Scientist: This site on the TIR-like domain of the Thoeris protein ThsB, from Pseudomonadota, mixes nonpolar side chains and strand backbone with charged residues. A binder has to cover the greasy parts without leaving polar groups buried and unpaired. How does a nanobody manage that?

The target sequence is MAGTFAILIGQDTRSKHKYVRWEMEVAIEKKCRIIGINIDKSRCVVDATCPPIIRNIGAIFVPFSPKIVAYALENYKMQPNDDYHYKDEVYKRLGYT

The starting nanobody is QVQLQESGGGSVQAGGSLKLSCAASGRTISNYLVGWFRQAPGQDREFVATILNDGDALYADSVKGRFTISRDNAKNTGYLQMNSLKPEDTAVYYCAATLLNRYTSLLRPDYWGQGTQVTVSS

Backbone model:
Amino acid sequence: MAGTFAILIGQDTRSKHKYVRWEMEVAIEKKCRIIGINIDKSRCVVDATCPPIIRNIGAIFVPFSPKIVAYALENYKMQPNDDYHYKDEVYKRLGYT
Amino acid sequence: QVQLQESGGGSVQAGGSLKLSCAASGRTISNYLVGWFRQAPGQDREFVATILNDGDALYADSVKGRFTISRDNAKNTGYLQMNSLKPEDTAVYYCAATLLNRYTSLLRPDYWGQGTQVTVSS
Repeated sequence: MAGTFAILIGQDTRSKHKYVRWEMEVAIEKKCRIIGINIDKSRCVVDATCPPIIRNIGAIFVPFSPKIVAYALENYKMQPNDDYHYKDEVYKRLGYT
Repeated sequence: QVQLQESGGGSVQAGGSLKLSCAASGRTISNYLVGWFRQAPGQDREFVATILNDGDALYADSVKGRFTISRDNAKNTGYLQMNSLKPEDTAVYYCAATLLNRYTSLLRPDYWGQGTQVTVSS
């Protein structure tokens, strides 16, 4: 069963707590589909908050918004490189402005 | 160190409603992402809904408009109000919790409840 790793990306919390970095490394090694979900509602990758380990590996970045997250979970196919985001026409089809 | 206990499951006719509760203990959930997942017989566990500590929520497309996730941090409890229930909503429903302030997998929570059966008859 192909794995999906959907990560909530929020404020940089470089706290002393253990990060989920190891889980990201495992997901990449297992060739999981990777979906980044921006809590700030950005539709694209955000350099300031995105974990570097998931950059340029074919992940897609979406806002913390119900319809687009569901759309990505159902439809996105992992790519070999780059950072992806949906075009405005996809958002309009789903009823966003 | 968070323990989760679901309640409120049961049988209901199609079109009916149920409200699930998820009582947490061991730690306060004020810093946790709280979610609900479900598993029908022969299917993988699927995401249903999740709620941030500020009340922002996400829903699976299959339940949006019918289900409402909420939380009461003072009571250390999460809730899932399920309206307009359909036979395809029949599943074991699991409460889940994940510590916020980390890059956290939406689909792989840190803590799980034991599950509560919801059965919707036609």

Colleague: All structures and binding outcomes here are computed predictions, with no experimental measurement behind them. The binder's CDR3 pairs with a target strand through backbone hydrogen bonds, from T104 to target L8 and from L106 to target A6. Its CDR2 covers the area around target F64, where binder D56 also forms a salt bridge with target K41.

Scientist: Call the best design so far the parent, with each round making a substitution in it. What does T50V in CDR2 do?

Colleague: Predicted binding is essentially unchanged, so the parent stays. The threonine only grazes target F64, and valine, which swaps the hydroxyl for a methyl, makes no consistent contact. The position seems too peripheral for that swap to matter.

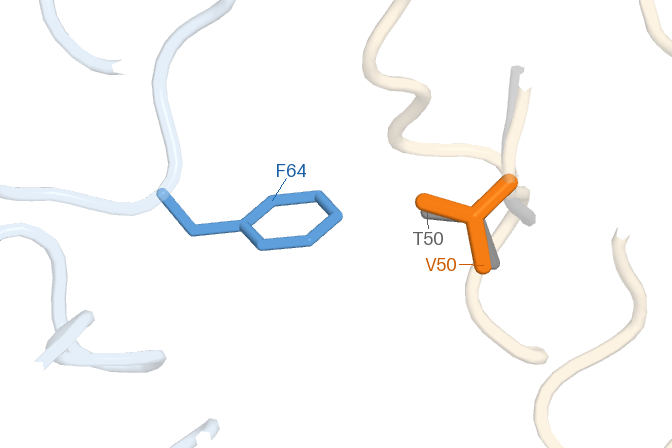
T50V beside target F64, with the old side chain gray, the new one orange and target residues blue. Only one of the repeated predictions is pictured each time, with dashes for its possible hydrogen bonds; the description keeps to bonds found in a majority of the models.

Scientist: What about L52E, also in CDR2?

Colleague: It is predicted to diminish binding sharply. The parent's leucine rests against target I39 and F64, while the variant cannot be placed reliably. A carboxylate would probably give up water there without finding a polar partner.

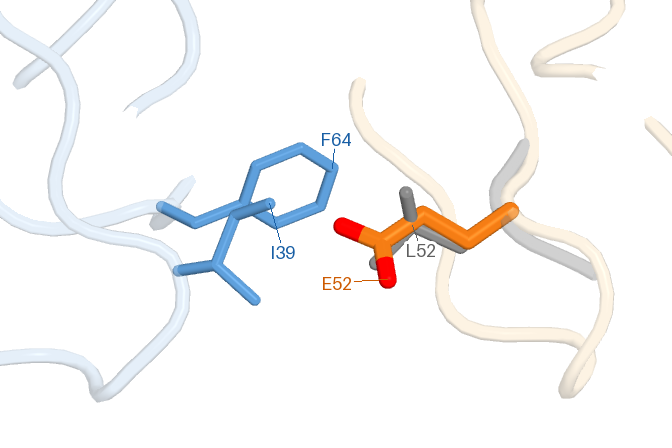
L52E laid onto the parent's pose, with target I39 and F64.

Scientist: And L52A?

Colleague: Alanine is predicted to diminish binding, though less than glutamate. Its pose is uncertain, but a methyl group presumably cannot fill the space that leucine occupies against target I39 and F64. Being nonpolar does not seem sufficient.

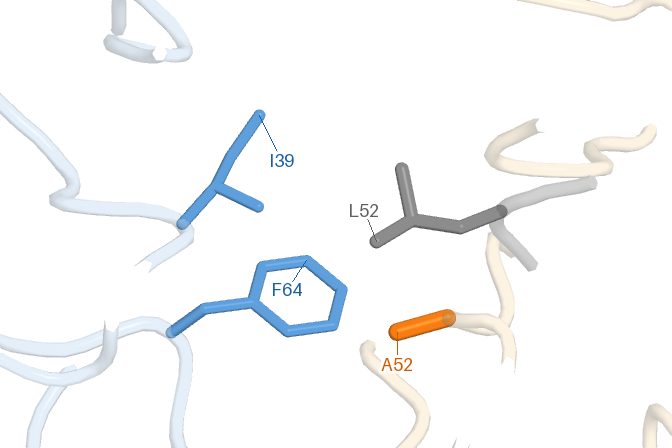
L52A with target I39 and F64.

Scientist: How does T104Y in CDR3 fare?

Colleague: This substitution is predicted to diminish binding. The threonine's backbone hydrogen-bonds to target L8, and no dependable arrangement emerges with tyrosine. Tyrosine has the same backbone groups, so its large ring may be hard to accommodate while the strands stay paired.

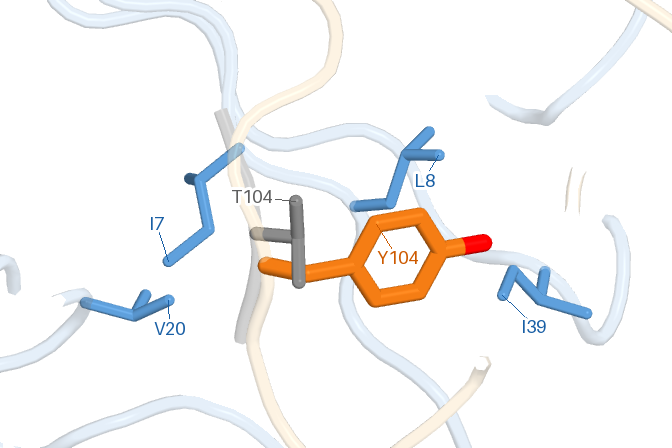
T104Y with target I7, L8, V20 and I39.

Scientist: What happens with T104E?

Colleague: Glutamate is predicted to diminish binding greatly, and threonine stays. The variant's contacts are unresolved, but the pairing with target L8 lies in nonpolar surroundings that would suit a charge poorly. Both results fit a preference for a compact, beta-branched residue, the kind that favors strand geometry.

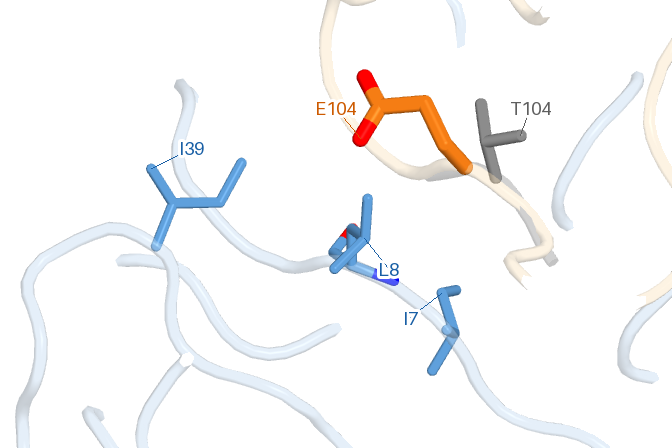
T104E with target I7, L8 and I39.

Scientist: Back in CDR2, what does L52Y do?

Colleague: It is predicted to diminish binding by a wide margin. No trustworthy pose shows what replaces leucine's contacts with target I39 and F64. An aromatic ring can stack on phenylalanine, but tyrosine may be too bulky here, or too polar at its tip.

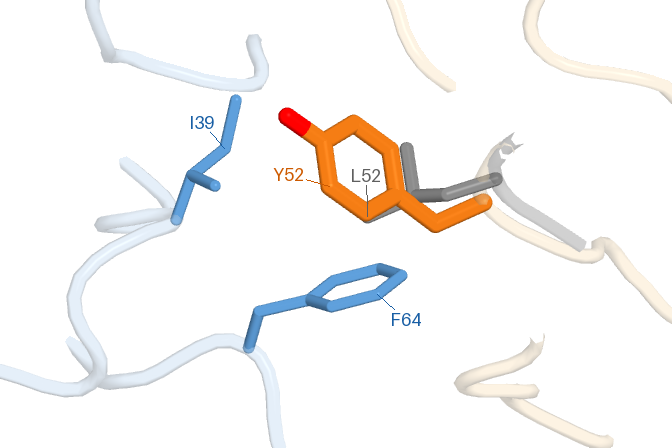
L52Y with target I39 and F64.

Scientist: And Y103R in CDR3?

Colleague: Arginine there is predicted to diminish binding severely. The tyrosine nestles among target I7, I9, V20 and P51 and hydrogen-bonds to the backbone of target T49. The variant's placement is unclear, but a flexible, charged chain is probably a poor replacement for a ring in that nonpolar setting.

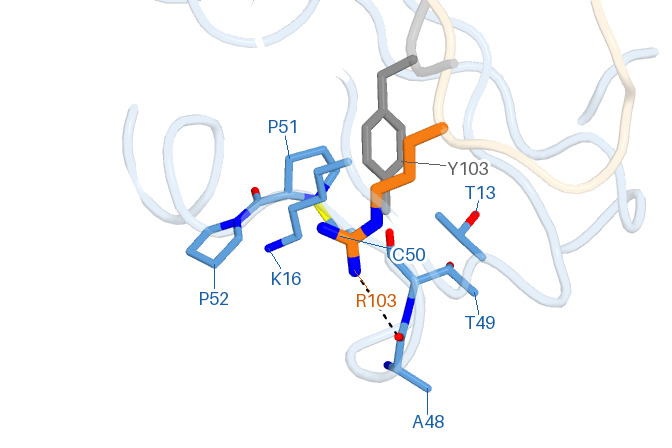
Y103R with target residues including T13, K16, T49, C50 and P51.

Scientist: What comes of L58I in CDR2?

Colleague: The swap is predicted to diminish binding. Leucine lies across target F64, S65, P66 and V69, whereas its isomer yields no reliable pose. Since the two have similar size and greasiness, the likely issue is shape, with isoleucine branching closer to the backbone.

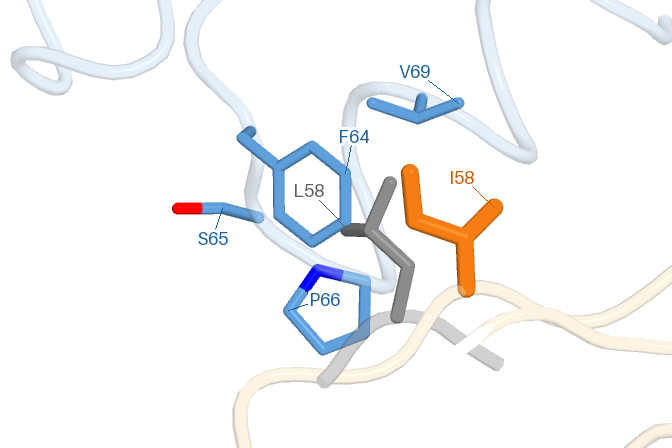
L58I with target F64, S65, P66 and V69.

Scientist: How about L107R in CDR3?

Colleague: That is predicted to diminish binding, so the starting design remains the parent. The leucine sits against target A6, beside the paired strands. Where arginine would go is uncertain, though its charge plausibly suits that small nonpolar contact less well.

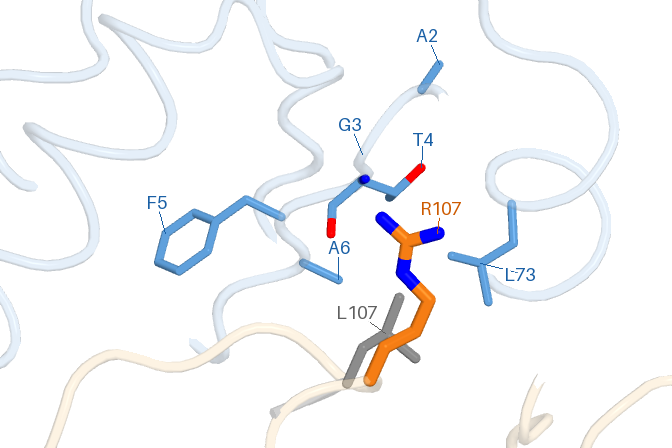
L107R laid onto the parent's pose, with target residues including T4, F5, A6 and L73.

Scientist: What does D110Q do, further along CDR3?

Colleague: It is predicted to boost binding, and this variant becomes the parent. Neither aspartate nor glutamine keeps a consistent contact with the target. The substitution removes a negative charge, but the contacts do not explain the gain.

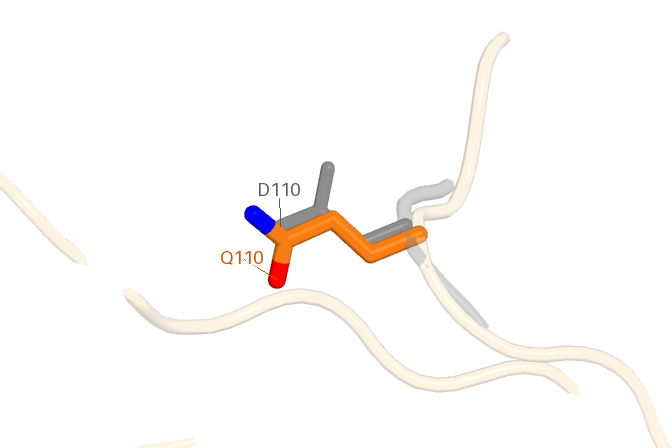
D110Q, with no target residue close enough to be drawn.

Scientist: And L106M, in the same loop?

Colleague: Methionine is predicted to boost binding and is carried forward with D110Q. It preserves leucine's backbone hydrogen bond with target A6 and its packing against target A6 and L8, and it also reaches target I37. Binder T104 loses its packing against target L8, but the extra reach of a longer, flexible nonpolar chain may outweigh that.

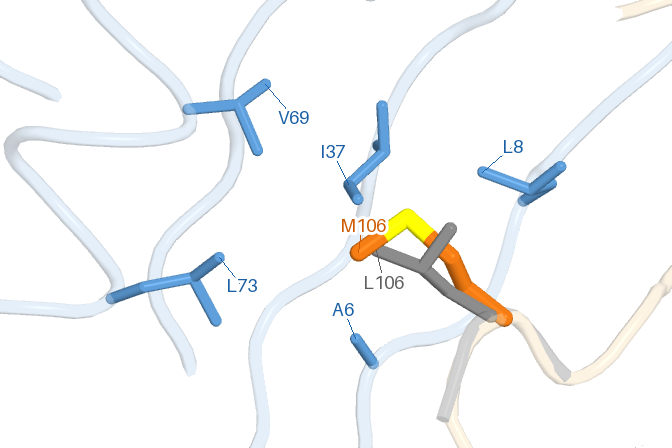
L106M with target A6, L8, I37, V69 and L73.

Scientist: On this parent, what is the effect of L52N in CDR2?

Colleague: It is predicted to diminish binding steeply. Asparagine still meets target F64 but gives up leucine's contact with target I39, and binder Y103 loses its packing against target C50. Taken with glutamate, alanine and tyrosine, this suggests that the position needs both leucine's size and its nonpolar character.

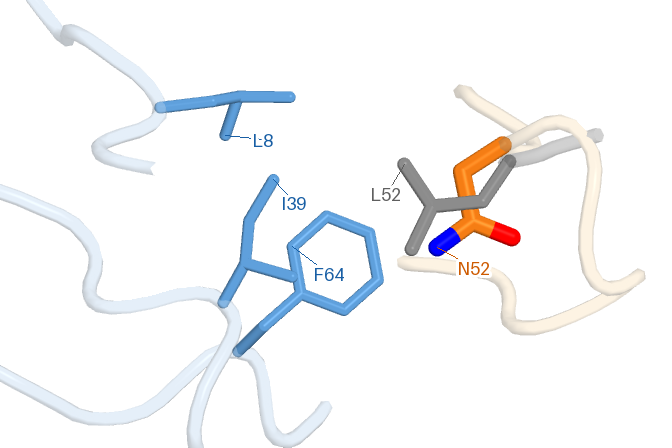
L52N with target L8, I39 and F64.

Scientist: What about Q110D, which restores the aspartate in CDR3?

Colleague: Predicted binding holds about level, so the parent keeps glutamine. Again, neither residue engages the target steadily. The earlier advantage does not reappear now that binder M106 is present, so it may depend on context or reflect variation between predictions.

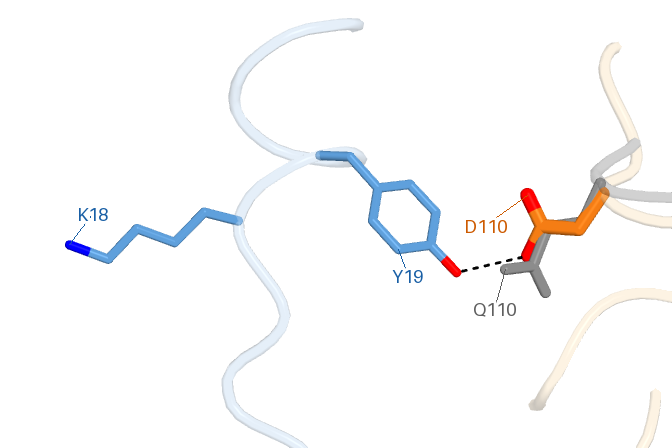
Q110D with target K18 and Y19.

Scientist: How does L58E in CDR2 turn out?

Colleague: This one is predicted to diminish binding heavily. Leucine covers target F64, S65, P66 and V69, and the glutamate variant has no well-defined pose. Target K67 is nearby, but any attraction to it probably cannot repay putting a charge on a largely nonpolar patch. With the isoleucine result, that points to both shape and chemistry mattering.

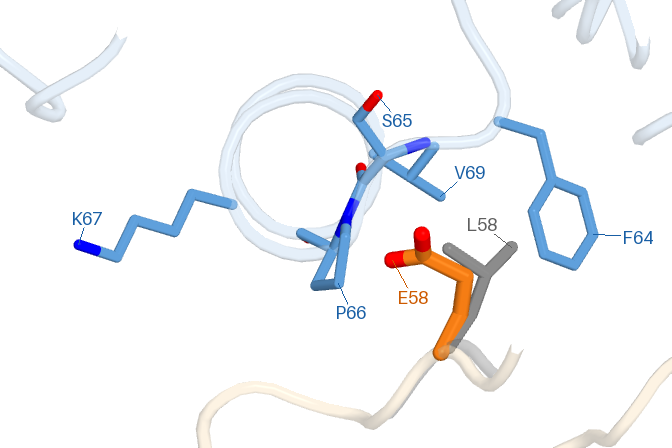
L58E laid onto the parent's pose, with target F64, S65, P66, K67 and V69.

Scientist: And L33T in CDR1?

Colleague: Threonine is predicted to diminish binding. Leucine presses against target L8, which the shorter, more polar side chain only brushes. Binder Y103 gains packing with target H17, and binder T104 with target L8, but these apparently do not compensate.

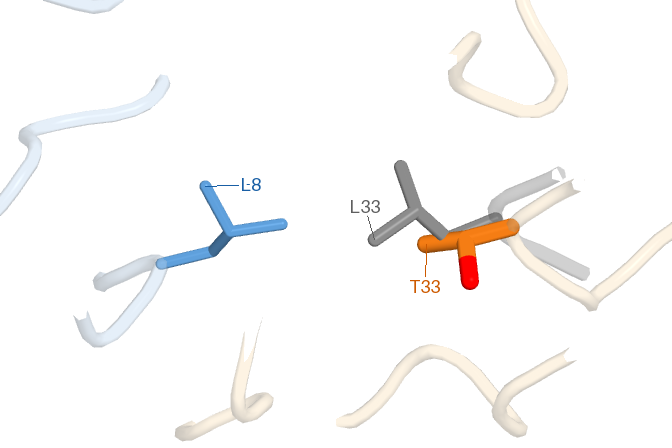
L33T with target L8.

Scientist: What does A57T in CDR2 do?

Colleague: It is predicted to diminish binding drastically. Alanine and threonine both make only glancing contact with target F64 and P66, so the contacts leave this unexplained. A branched side chain might disturb the neighboring binder residues D56 and L58, but that is conjecture.

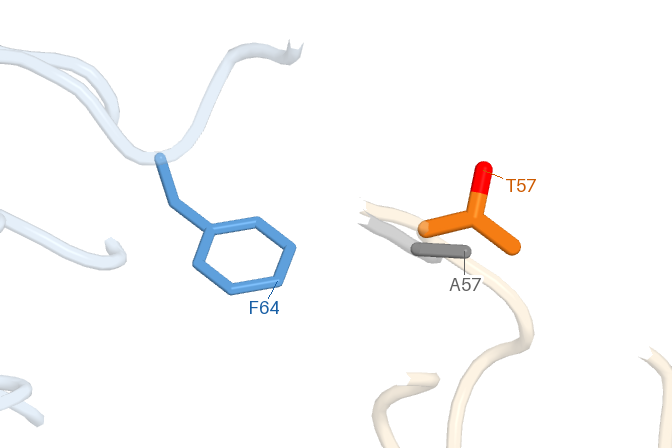
A57T with target F64.

Scientist: What happens with Y103F in CDR3?

Colleague: Removing the hydroxyl is predicted to diminish binding. Phenylalanine stays against target I7, I9 and P51 and trades target C50 for V20, but the hydrogen bond to the backbone of target T49 is gone. Since arginine costs more in its own round, the ring and the hydroxyl probably both contribute.

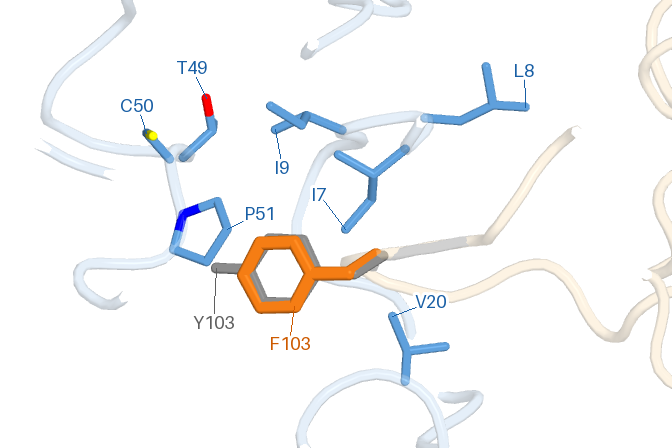
Y103F with target residues including I7, I9, V20, T49, C50 and P51.

Scientist: And N101D, also in CDR3?

Colleague: Aspartate is predicted to boost binding, and it joins the parent. Asparagine lies against target K18, whereas aspartate rests against target S15 and hydrogen-bonds to it. Binder Y103 loses its packing with target C50. A carboxylate is a strong acceptor, so the new bond may explain the gain, perhaps helped by the lysines in that part of the target.

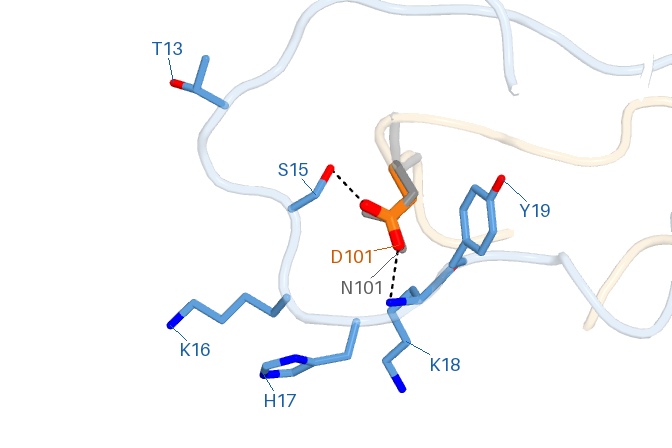
N101D with target T13, S15, K16, H17, K18 and Y19.

Scientist: Which design comes out best overall?

Colleague: The one carrying N101D/L106M/D110Q. Together, these substitutions are predicted to boost binding greatly over the start, and the interface is modelled with confidence.

Its sequence is QVQLQESGGGSVQAGGSLKLSCAASGRTISNYLVGWFRQAPGQDREFVATILNDGDALYADSVKGRFTISRDNAKNTGYLQMNSLKPEDTAVYYCAATLLDRYTSMLRPQYWGQGTQVTVSS

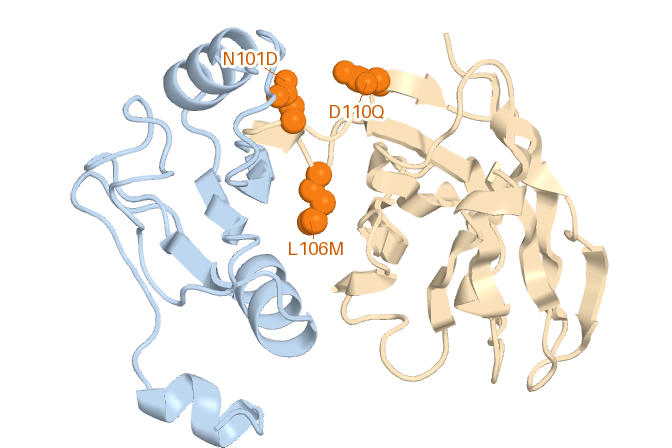
The whole final complex, with the target pale blue, the binder pale orange and the side chains of N101D/L106M/D110Q as orange spheres.

Scientist: So what does this target want from a binder?

Colleague: The predictions favor a CDR3 that pairs backbone to backbone with the target, with binder R102, T104 and M106 meeting target G10, L8 and A6, respectively. Along that loop, they prefer compact threonine at 104, methionine at 106 to reach target I37, and leucine at 107. Tyrosine at 103 supplies both a ring for nonpolar packing and a hydroxyl for the backbone of target T49. At 101, they favor aspartate as a partner for target S15.

Outside CDR3, they favor leucines: binder L33 against target L8, binder L52 against target I39 and F64, and binder L58 across target F64, S65, P66 and V69. Binder D56 keeps its salt bridge with target K41, though no round tests its worth. The case for glutamine at binder position 110 is uncertain.

The predictions argue against charges at binder positions 52, 58, 103, 104 and 107, against shortening or reshaping the leucines of CDR1 and CDR2, and against added bulk at 57 or 104. They favor closely fitted, uncharged side chains over the target's nonpolar surface, with charge placed where the target offers a polar partner.